A phenylalanine on a strand is the landmark of this site: a broad aromatic side chain beside a helix that shows small, polar and acidic residues. The target is the REDY-like protein HapK from Alphaproteobacteria, and the binder is a nanobody whose residues are numbered sequentially along the chain. No experiment stands behind these notes; the structures and every effect on binding are computed by a model.

Target sequence: MRIIALFNLKPDVAIADYESWAAKSDMPGVRSLVSVKDFNVYRTTGLLFADGAPPYQYVEILDITHMDEFQKDCASDLVSQLGAELANFADNAVFMTTELMMEG
Starting nanobody, the first parent sequence: EVQLAESGGGLVEPGGSLRLSCAASGRISGILTLGWGRQAPGKQRELVATITRRGAPKYVDSVKGRFTISRDNAKNTVYLQMNSLKPEDTAVYYCNAVSMSEYGILELSWGQGTQVTVSS

Backbone model:
């Protein structure tokens, strides 16, 4: 199962501060969870074949085993604290659950 | 939505103690952490302490050993025990909550604040 998060940093947050935290804390912490198969964070660089800023600066892609295992991991102090720290960097991060529409 | 109501601020001498309280109400089921921040005159608001649902605390270095955060889950109330207070602790103290909303949005909510003044 794949979870996708979309967010922008708060105006007073430097990209370097967020990315340092993500490298030191968020990515190792989330990747240590039993339910997490993979976790990647992407910084957007622009719009495809267009000018202007993308609507989101960051995209998280989180691949989990099963929702019930992930819910157990999310009840942990580690995940609660990582979520609290992200909320200090990012404004209104939205988390969406997805399923594969069709196998390739 | 989460509503936060702080109390317990006041005037205290250096070296003294004060206990802040914050009651959380509204949509409390999505709360990940409760905590405290503070804003001194002319400075930006800074985080002071947080506590998870299970009671795991975290502190900024400047208050470690002097401040203690705790919570009463039956009352949905978080406390900040502030000991060995210094003039540099003078600030408006704000309760905060980090929560996942019913719309999947990670939100940071703040109370209205309570003044703490440590006289020199």
């Amino acid at each position: 199962m794949r979870i996708i998060a979309l967010f922008n940093l708060k105006p007073d947050v430097a990209i370097a501060d967020y990315e340092s935290w993500a490298a030191k804390s968020d990515m190792p912490g989330v990747r240590s969870l039993v339910s997490v198969k993979d976790f990647n964070v992407y910084r957007t660089t622009g719009l495809l074949f267009a000018d202007g800023a993308p609507p989101y600066q960051y995209v998280e892609i989180l691949d989990i085993t099963h929702m019930d295992e992930f819910q157990k991991d999310c009840a942990s102090d580690l995940v609660s604290q990582l979520g609290a720290e992200l909320a200090n960097f990012a404004d209104n991060a939205v988390f969406m659950t997805t399923e594969l529409m069709m196998e390739g | 939505e989460v509503q936060l109501a702080e109390s317990g601020g006041g005037l205290v001498e250096p070296g003294g103690s004060l206990r802040l309280s914050c009651a959380a109400s509204g949509r409390i089921s999505g709360i990940l952490t409760l905590g405290w921040g503070r804003q001194a005159p002319g400075k930006q608001r800074e985080l002071v302490a947080t506590i998870t649902r299970r009671g795991a605390p975290k502190y900024v270095d400047s208050v470690k050993g002097r401040f203690t955060i705790s919570r009463d889950n039956a009352k949905n109330t978080v406390y900040l025990q502030m000991n060995s207070l210094k003039p540099e602790d003078t600030a408006v103290y704000y309760c905060n909550a980090v929560s996942m909303s019913e719309y999947g949005i990670l939100e940071l909510s703040w109370g209205q604040g309570t003044q703490v003044t440590v006289s020199s």

The landmark is target Phe95. In the starting model, binder CDR3 covers it with Met100 and Leu106, while the backbone of Gly104 hydrogen-bonds to its backbone. Leu106 also reaches target Gly83, Leu86 and Ala87. CDR1 and CDR2 lie along the target helix, near Asp77, Ser80, Gln81 and Glu85.

Step 1 is the substitution R54W, in CDR2. It is predicted to diminish binding severely. In the parent sequence, the Arg54 side chain hydrogen-bonds to the backbone of target Ala75 and rests against Asp77. With Trp54 the model finds no dependable placement. Tryptophan is bulky and uncharged, so the likely loss is a positive charge beside an acid. Arg54 stays.

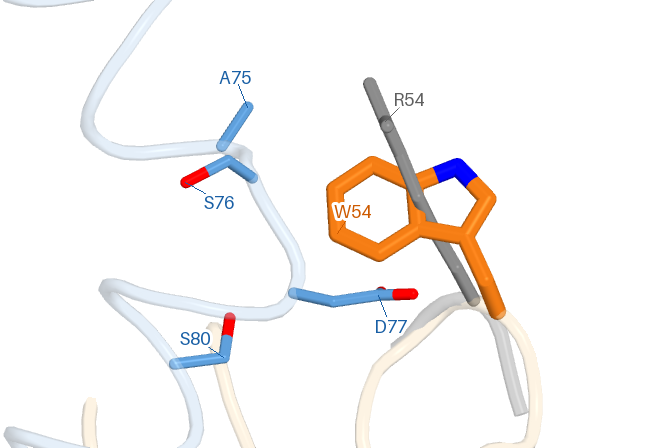
R54W, with the old side chain in gray, the new one in orange and target residues Ala75, Ser76, Asp77 and Ser80 in blue. In every panel, a dashed line is a polar contact in that particular model; the text counts only contacts that most of the models share.

Step 2 tries T33V, in CDR1. Binding is expected to stay about the same. Thr33 touches target Ser80 and Ala84, and Val33 touches the same pair. The two side chains are close in size, and the threonine hydroxyl makes no hydrogen bond to the target in the model, so little seems to be lost or gained. The parent sequence is kept.

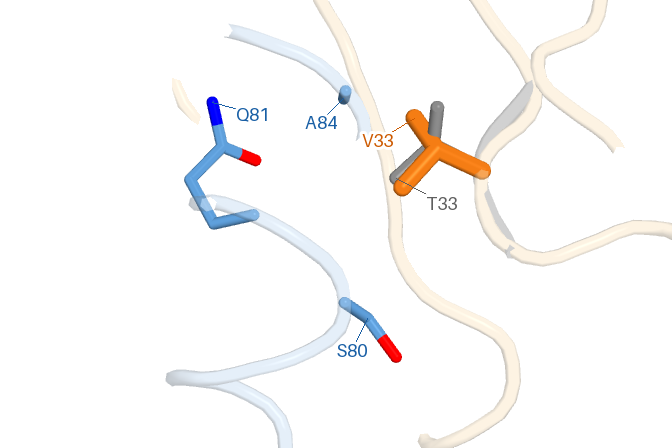
T33V beside target residues Ser80, Gln81 and Ala84.

Step 3 pairs two CDR3 substitutions, V98I and L106I. Together they are expected to hurt binding badly. Val98 lies against target Ala84 and Ala87; Leu106 fills the space among Gly83, Leu86, Ala87 and Phe95, and its backbone hydrogen-bonds to the backbone of Ala93. The pair leaves the model without a trustworthy pose. Both changes keep the surface greasy, so shape is the probable issue, but this step cannot say at which position. Neither is carried forward.

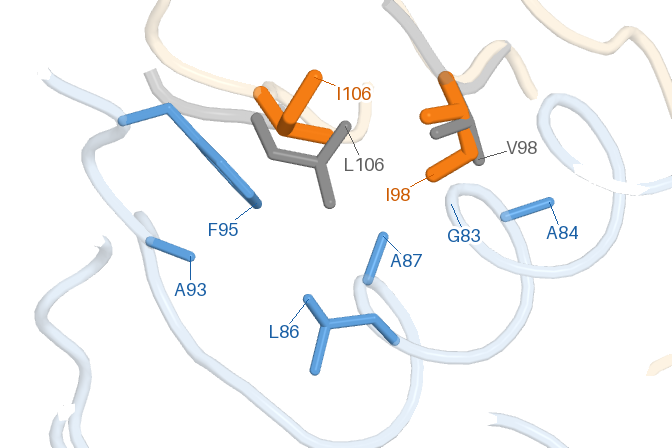
V98I and L106I laid onto the earlier design's pose, near target residues Gly83, Ala84, Leu86, Ala87, Ala93 and Phe95.

Step 4 takes position 106 alone, with L106F. A large drop in binding is predicted. The leucine's contacts with Gly83, Leu86, Ala87 and Phe95 give way to a pose the model cannot fix with confidence. Phenylalanine is still hydrophobic but larger and flat, so it probably fits this space poorly. Leu106 remains.

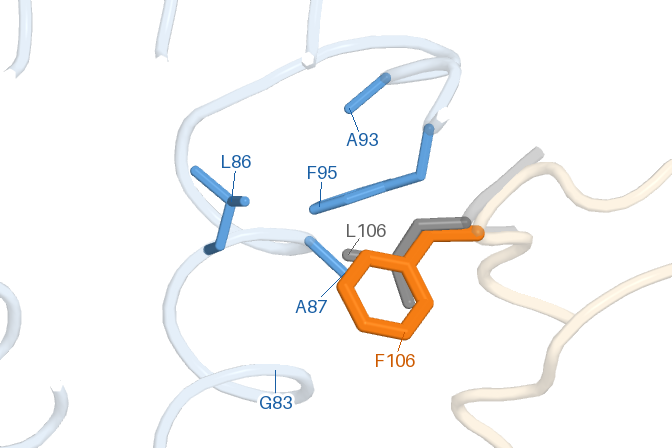
L106F laid onto the earlier design's pose, near target residues Gly83, Leu86, Ala87, Ala93 and Phe95.

Step 5 puts a polar side chain at the same place: L106Q. This too is predicted to diminish binding strongly, again with no reliable pose. Glutamine is not far from leucine in size, but its polar amide is likely a poor partner for Leu86, Ala87 and Phe95. The parent sequence is unchanged.

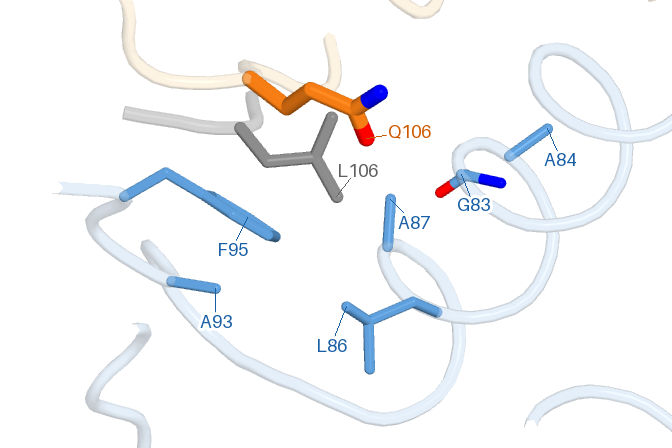
L106Q laid onto the earlier design's pose, near target residues Gly83, Ala84, Leu86, Ala87, Ala93 and Phe95.

Step 6 combines T50I in CDR2 with I105V in CDR3. The pair is predicted to boost binding, and it becomes the new parent sequence. Thr50 hydrogen-bonds to target Gln81; Ile50 gives up that bond and lies against the same residue instead. Val105, slightly smaller than isoleucine, keeps the contacts with Asn92 and Val94. Elsewhere, binder Lys58 loses its contact with Gln81. Added hydrophobic surface at position 50 may help, but the two substitutions are not separated, so neither earns the credit.

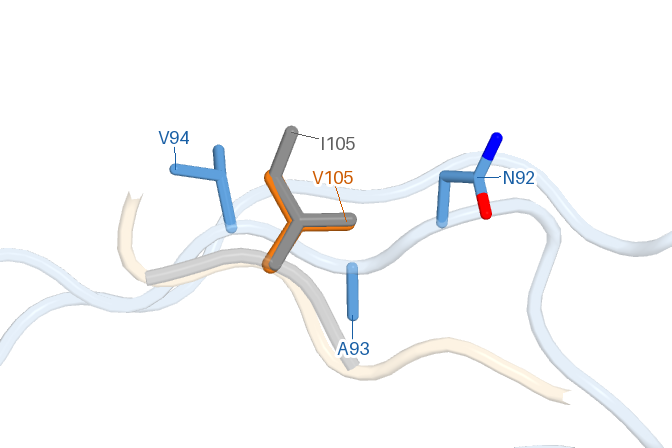
I105V beside target residues Asn92, Ala93 and Val94.

Step 7 joins R54Q and P57N, both in CDR2. Binding is expected to suffer, plainly though not drastically. In this parent sequence Arg54 leans on Asp77; Gln54 instead hydrogen-bonds through its side chain to the backbone of Ala75. Position 57 only grazes Gln81 before and after, and nearby Thr52 loses its touch on Gln81. The new bond does not make up the difference, perhaps because glutamine lacks arginine's charge near Asp77, though P57N may contribute. Both are dropped.

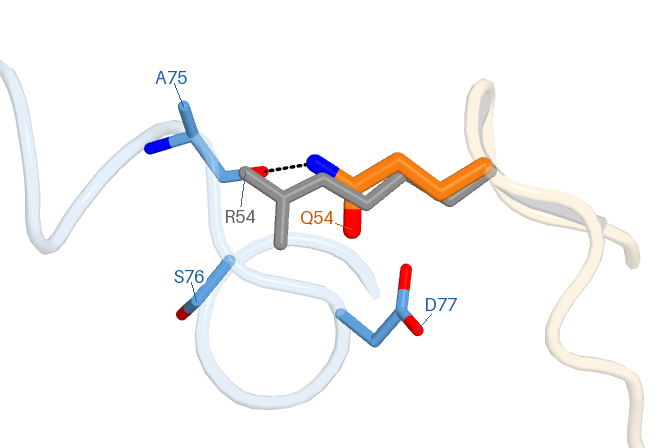
R54Q beside target residues Ala75, Ser76 and Asp77.

Step 8 places two acids, L32E in CDR1 and T52E in CDR2. The combination is predicted to weaken binding greatly. Leu32 has only a slight contact with Ser80 here, whereas Thr52 hydrogen-bonds to Asp77 and also touches Ser80 and Gln81. The model cannot settle the double variant. Negative charge brought towards Asp77 should be repelled, which is a reasonable suspicion for T52E, but the two are untested apart. The parent sequence stands.

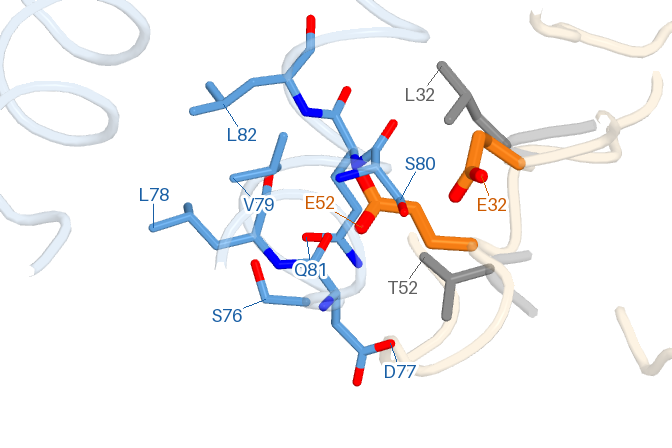
L32E and T52E laid onto the earlier design's pose, near target residues Ser76 to Leu82, including Asp77 and Ser80.

Step 9 is V105S, in CDR3. A severe loss of binding is predicted. Val105 touches Asn92 and Val94; Ser105 keeps Asn92 and lets go of Val94. A small polar side chain offers the target valine little hydrophobic surface, which probably matters here. Val105 is retained.

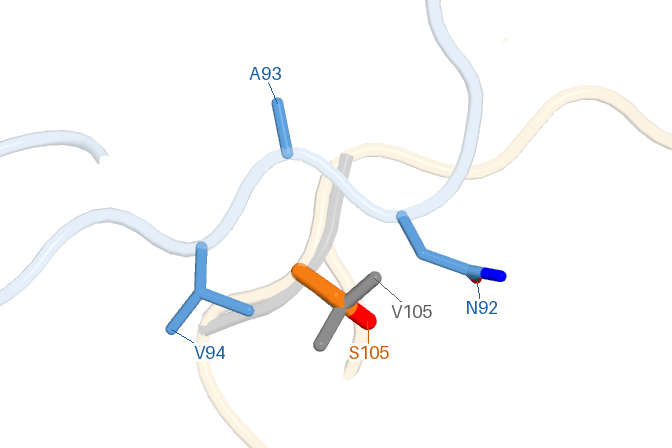
V105S beside target residues Asn92, Ala93 and Val94.

Step 10 trims a CDR3 side chain with V98A. It is expected to help, and Ala98 enters the parent sequence. Val98 touches Ala84 and Ala87, while Ala98 reaches only Ala84. In exchange, binder Leu32 now meets Gly83, and framework residue Leu47 meets Asn88. A smaller side chain may let its neighbours settle closer to the helix.

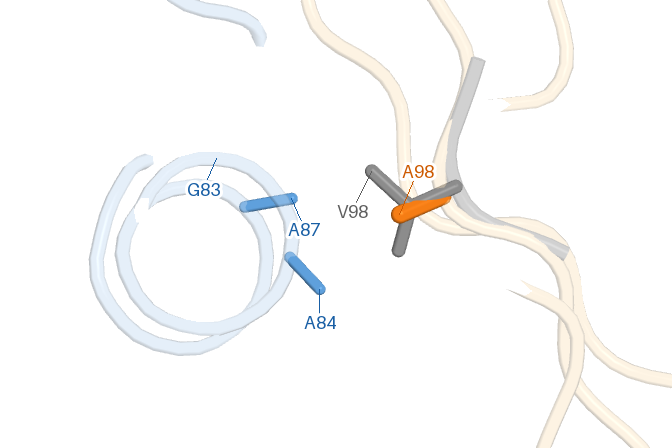
V98A beside target residues Gly83, Ala84 and Ala87.

Step 11 returns to CDR1 with L32H. Binding is predicted to fall sharply. Leu32 now lies against Ser80 and Gly83; with His32 no confident arrangement emerges. Histidine is more polar than leucine, and that may cost it the close fit. The substitution is discarded.

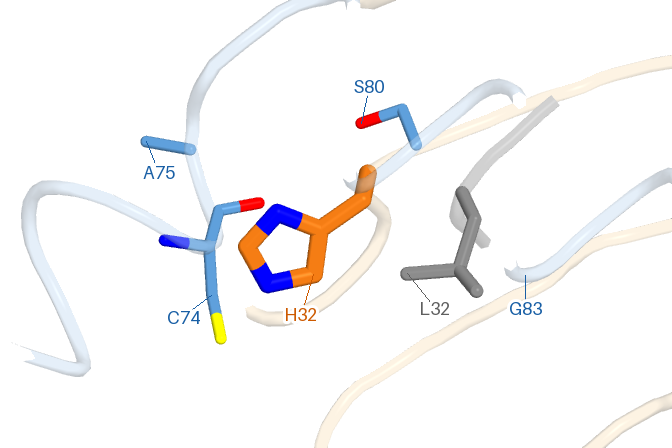
L32H beside target residues Cys74, Ala75, Ser80 and Gly83.

Step 12 tests L32Y at the same position. This is also expected to hurt binding a great deal. Yet Tyr32 appears to gain: it keeps Ser80 and Gly83, adds Ala84, and its side chain hydrogen-bonds to the backbone of Gly83. The contacts do not explain the result; tyrosine's extra bulk is one possible cause. Leu32 stays in the parent sequence.

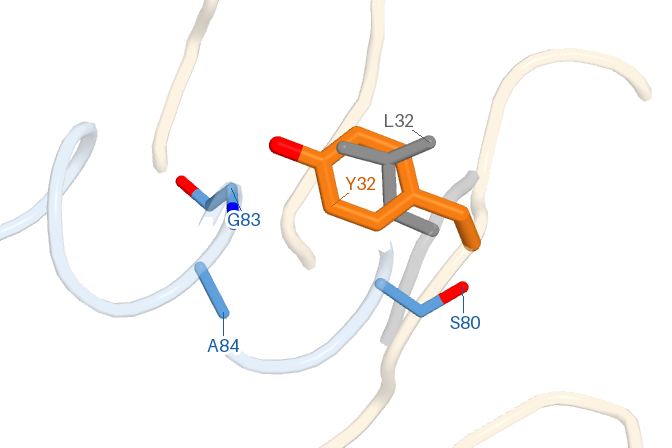
L32Y beside target residues Ser80, Gly83 and Ala84.

Step 13 shortens the central CDR3 leucine with L106V. The model predicts a steep decline in binding and gives no dependable pose. Leu106 still spans Gly83, Leu86, Ala87 and Phe95; valine is hydrophobic too, but smaller, and probably fills that space incompletely. Leu106 is kept.

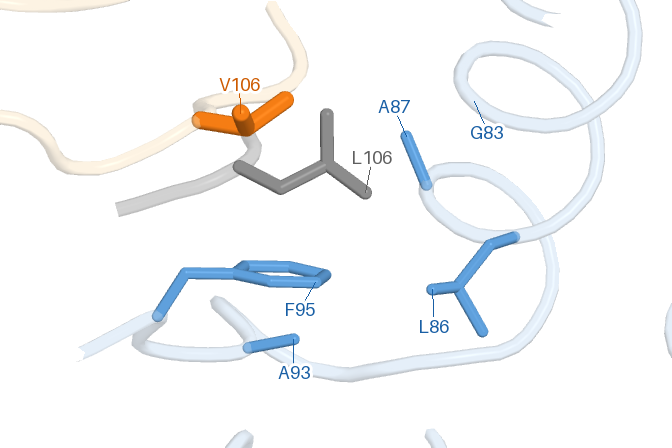
L106V laid onto the earlier design's pose, near target residues Gly83, Leu86, Ala87, Ala93 and Phe95.

Step 14 is G104S, in CDR3. It is predicted to diminish binding, by a clear but not extreme margin. The backbone hydrogen bond between position 104 and Phe95 is present with either residue, so the contacts leave the loss unexplained. Gly104 remains.

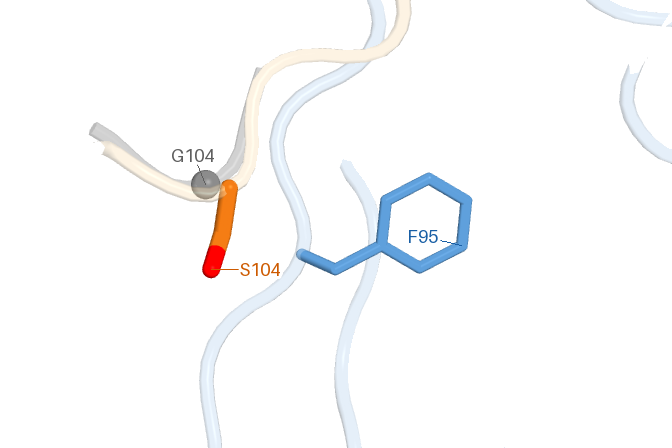
G104S beside target residue Phe95.

Step 15 brings in a charge late in CDR3: L108E. Binding is expected to improve, and Glu108 joins the parent sequence. Leu108 rests on Ala87 and Asn88. Glu108 keeps both contacts, forms a salt bridge with target Lys10 and hydrogen-bonds to Asn88, while Leu32 loses its contact with Ser80. The likely benefit is an acid paired with a target lysine that the leucine could not engage.

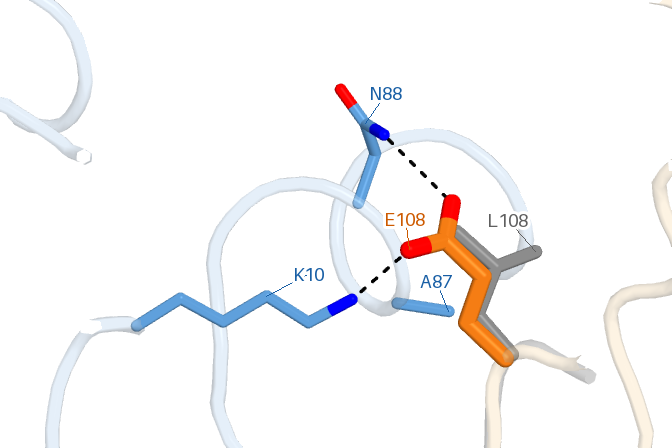
L108E beside target residues Lys10, Ala87 and Asn88.

Step 16 couples R54Y in CDR2 with E108D in CDR3. Together they are predicted to make binding worse. Tyr54 still touches Asp77 but loses the hydrogen bond to the Ala75 backbone. Asp108 holds the salt bridge with Lys10 and the contact with Ala87, but no longer meets Asn88. Framework residue Gln44 gains a contact with Asp12. Lost charge at 54 and a shorter acid at 108 could each contribute; the step does not separate them. The parent sequence is unchanged.

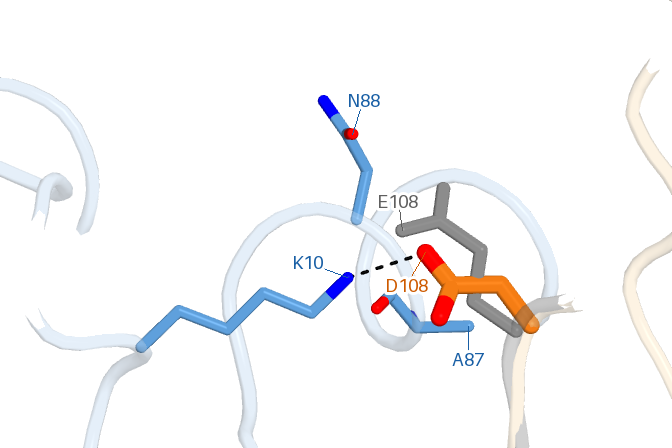
E108D beside target residues Lys10, Ala87 and Asn88.

The best design is therefore the parent sequence from step 15, carrying T50I, V98A, I105V and L108E. Its binding is predicted to be far stronger than the starting nanobody's, and the model places its interface with confidence.

Final nanobody: EVQLAESGGGLVEPGGSLRLSCAASGRISGILTLGWGRQAPGKQRELVAIITRRGAPKYVDSVKGRFTISRDNAKNTVYLQMNSLKPEDTAVYYCNAASMSEYGVLEESWGQGTQVTVSS

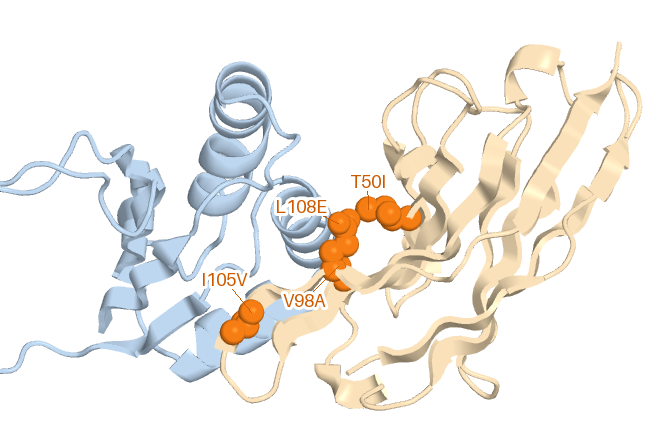
The whole final complex, with the target in pale blue, the binder in pale orange and the side chains that differ from the start as orange spheres.

For this target, the predictions favor a CDR3 built around leucine at 106, set among Gly83, Leu86, Ala87 and Phe95. Phenylalanine, glutamine and valine each fail there alone, and isoleucine fails alongside V98I. Position 105 wants a hydrophobic side chain against Val94: valine serves, serine does not. Position 98 favors small alanine over valine, and glycine is preferred to serine at 104. At 108, a glutamate that reaches both Lys10 and Asn88 beats leucine; aspartate looks less suitable, though it was tried only together with R54Y.

Along the helix, arginine at 54 suits the surroundings of Asp77 and the Ala75 backbone. Tryptophan is predicted to be much worse, and glutamine and tyrosine also do worse, each with a second substitution present. Leucine is the best choice seen at 32, where histidine and tyrosine both fall well short. Position 33 accepts threonine or valine about equally. Isoleucine at 50 is promising but never tested apart from I105V. Lys58, never varied, pairs with Glu85 in the final model and is sensible to keep. What to avoid is polarity or a poor fit in the hydrophobic center and, more tentatively, new acids facing Asp77.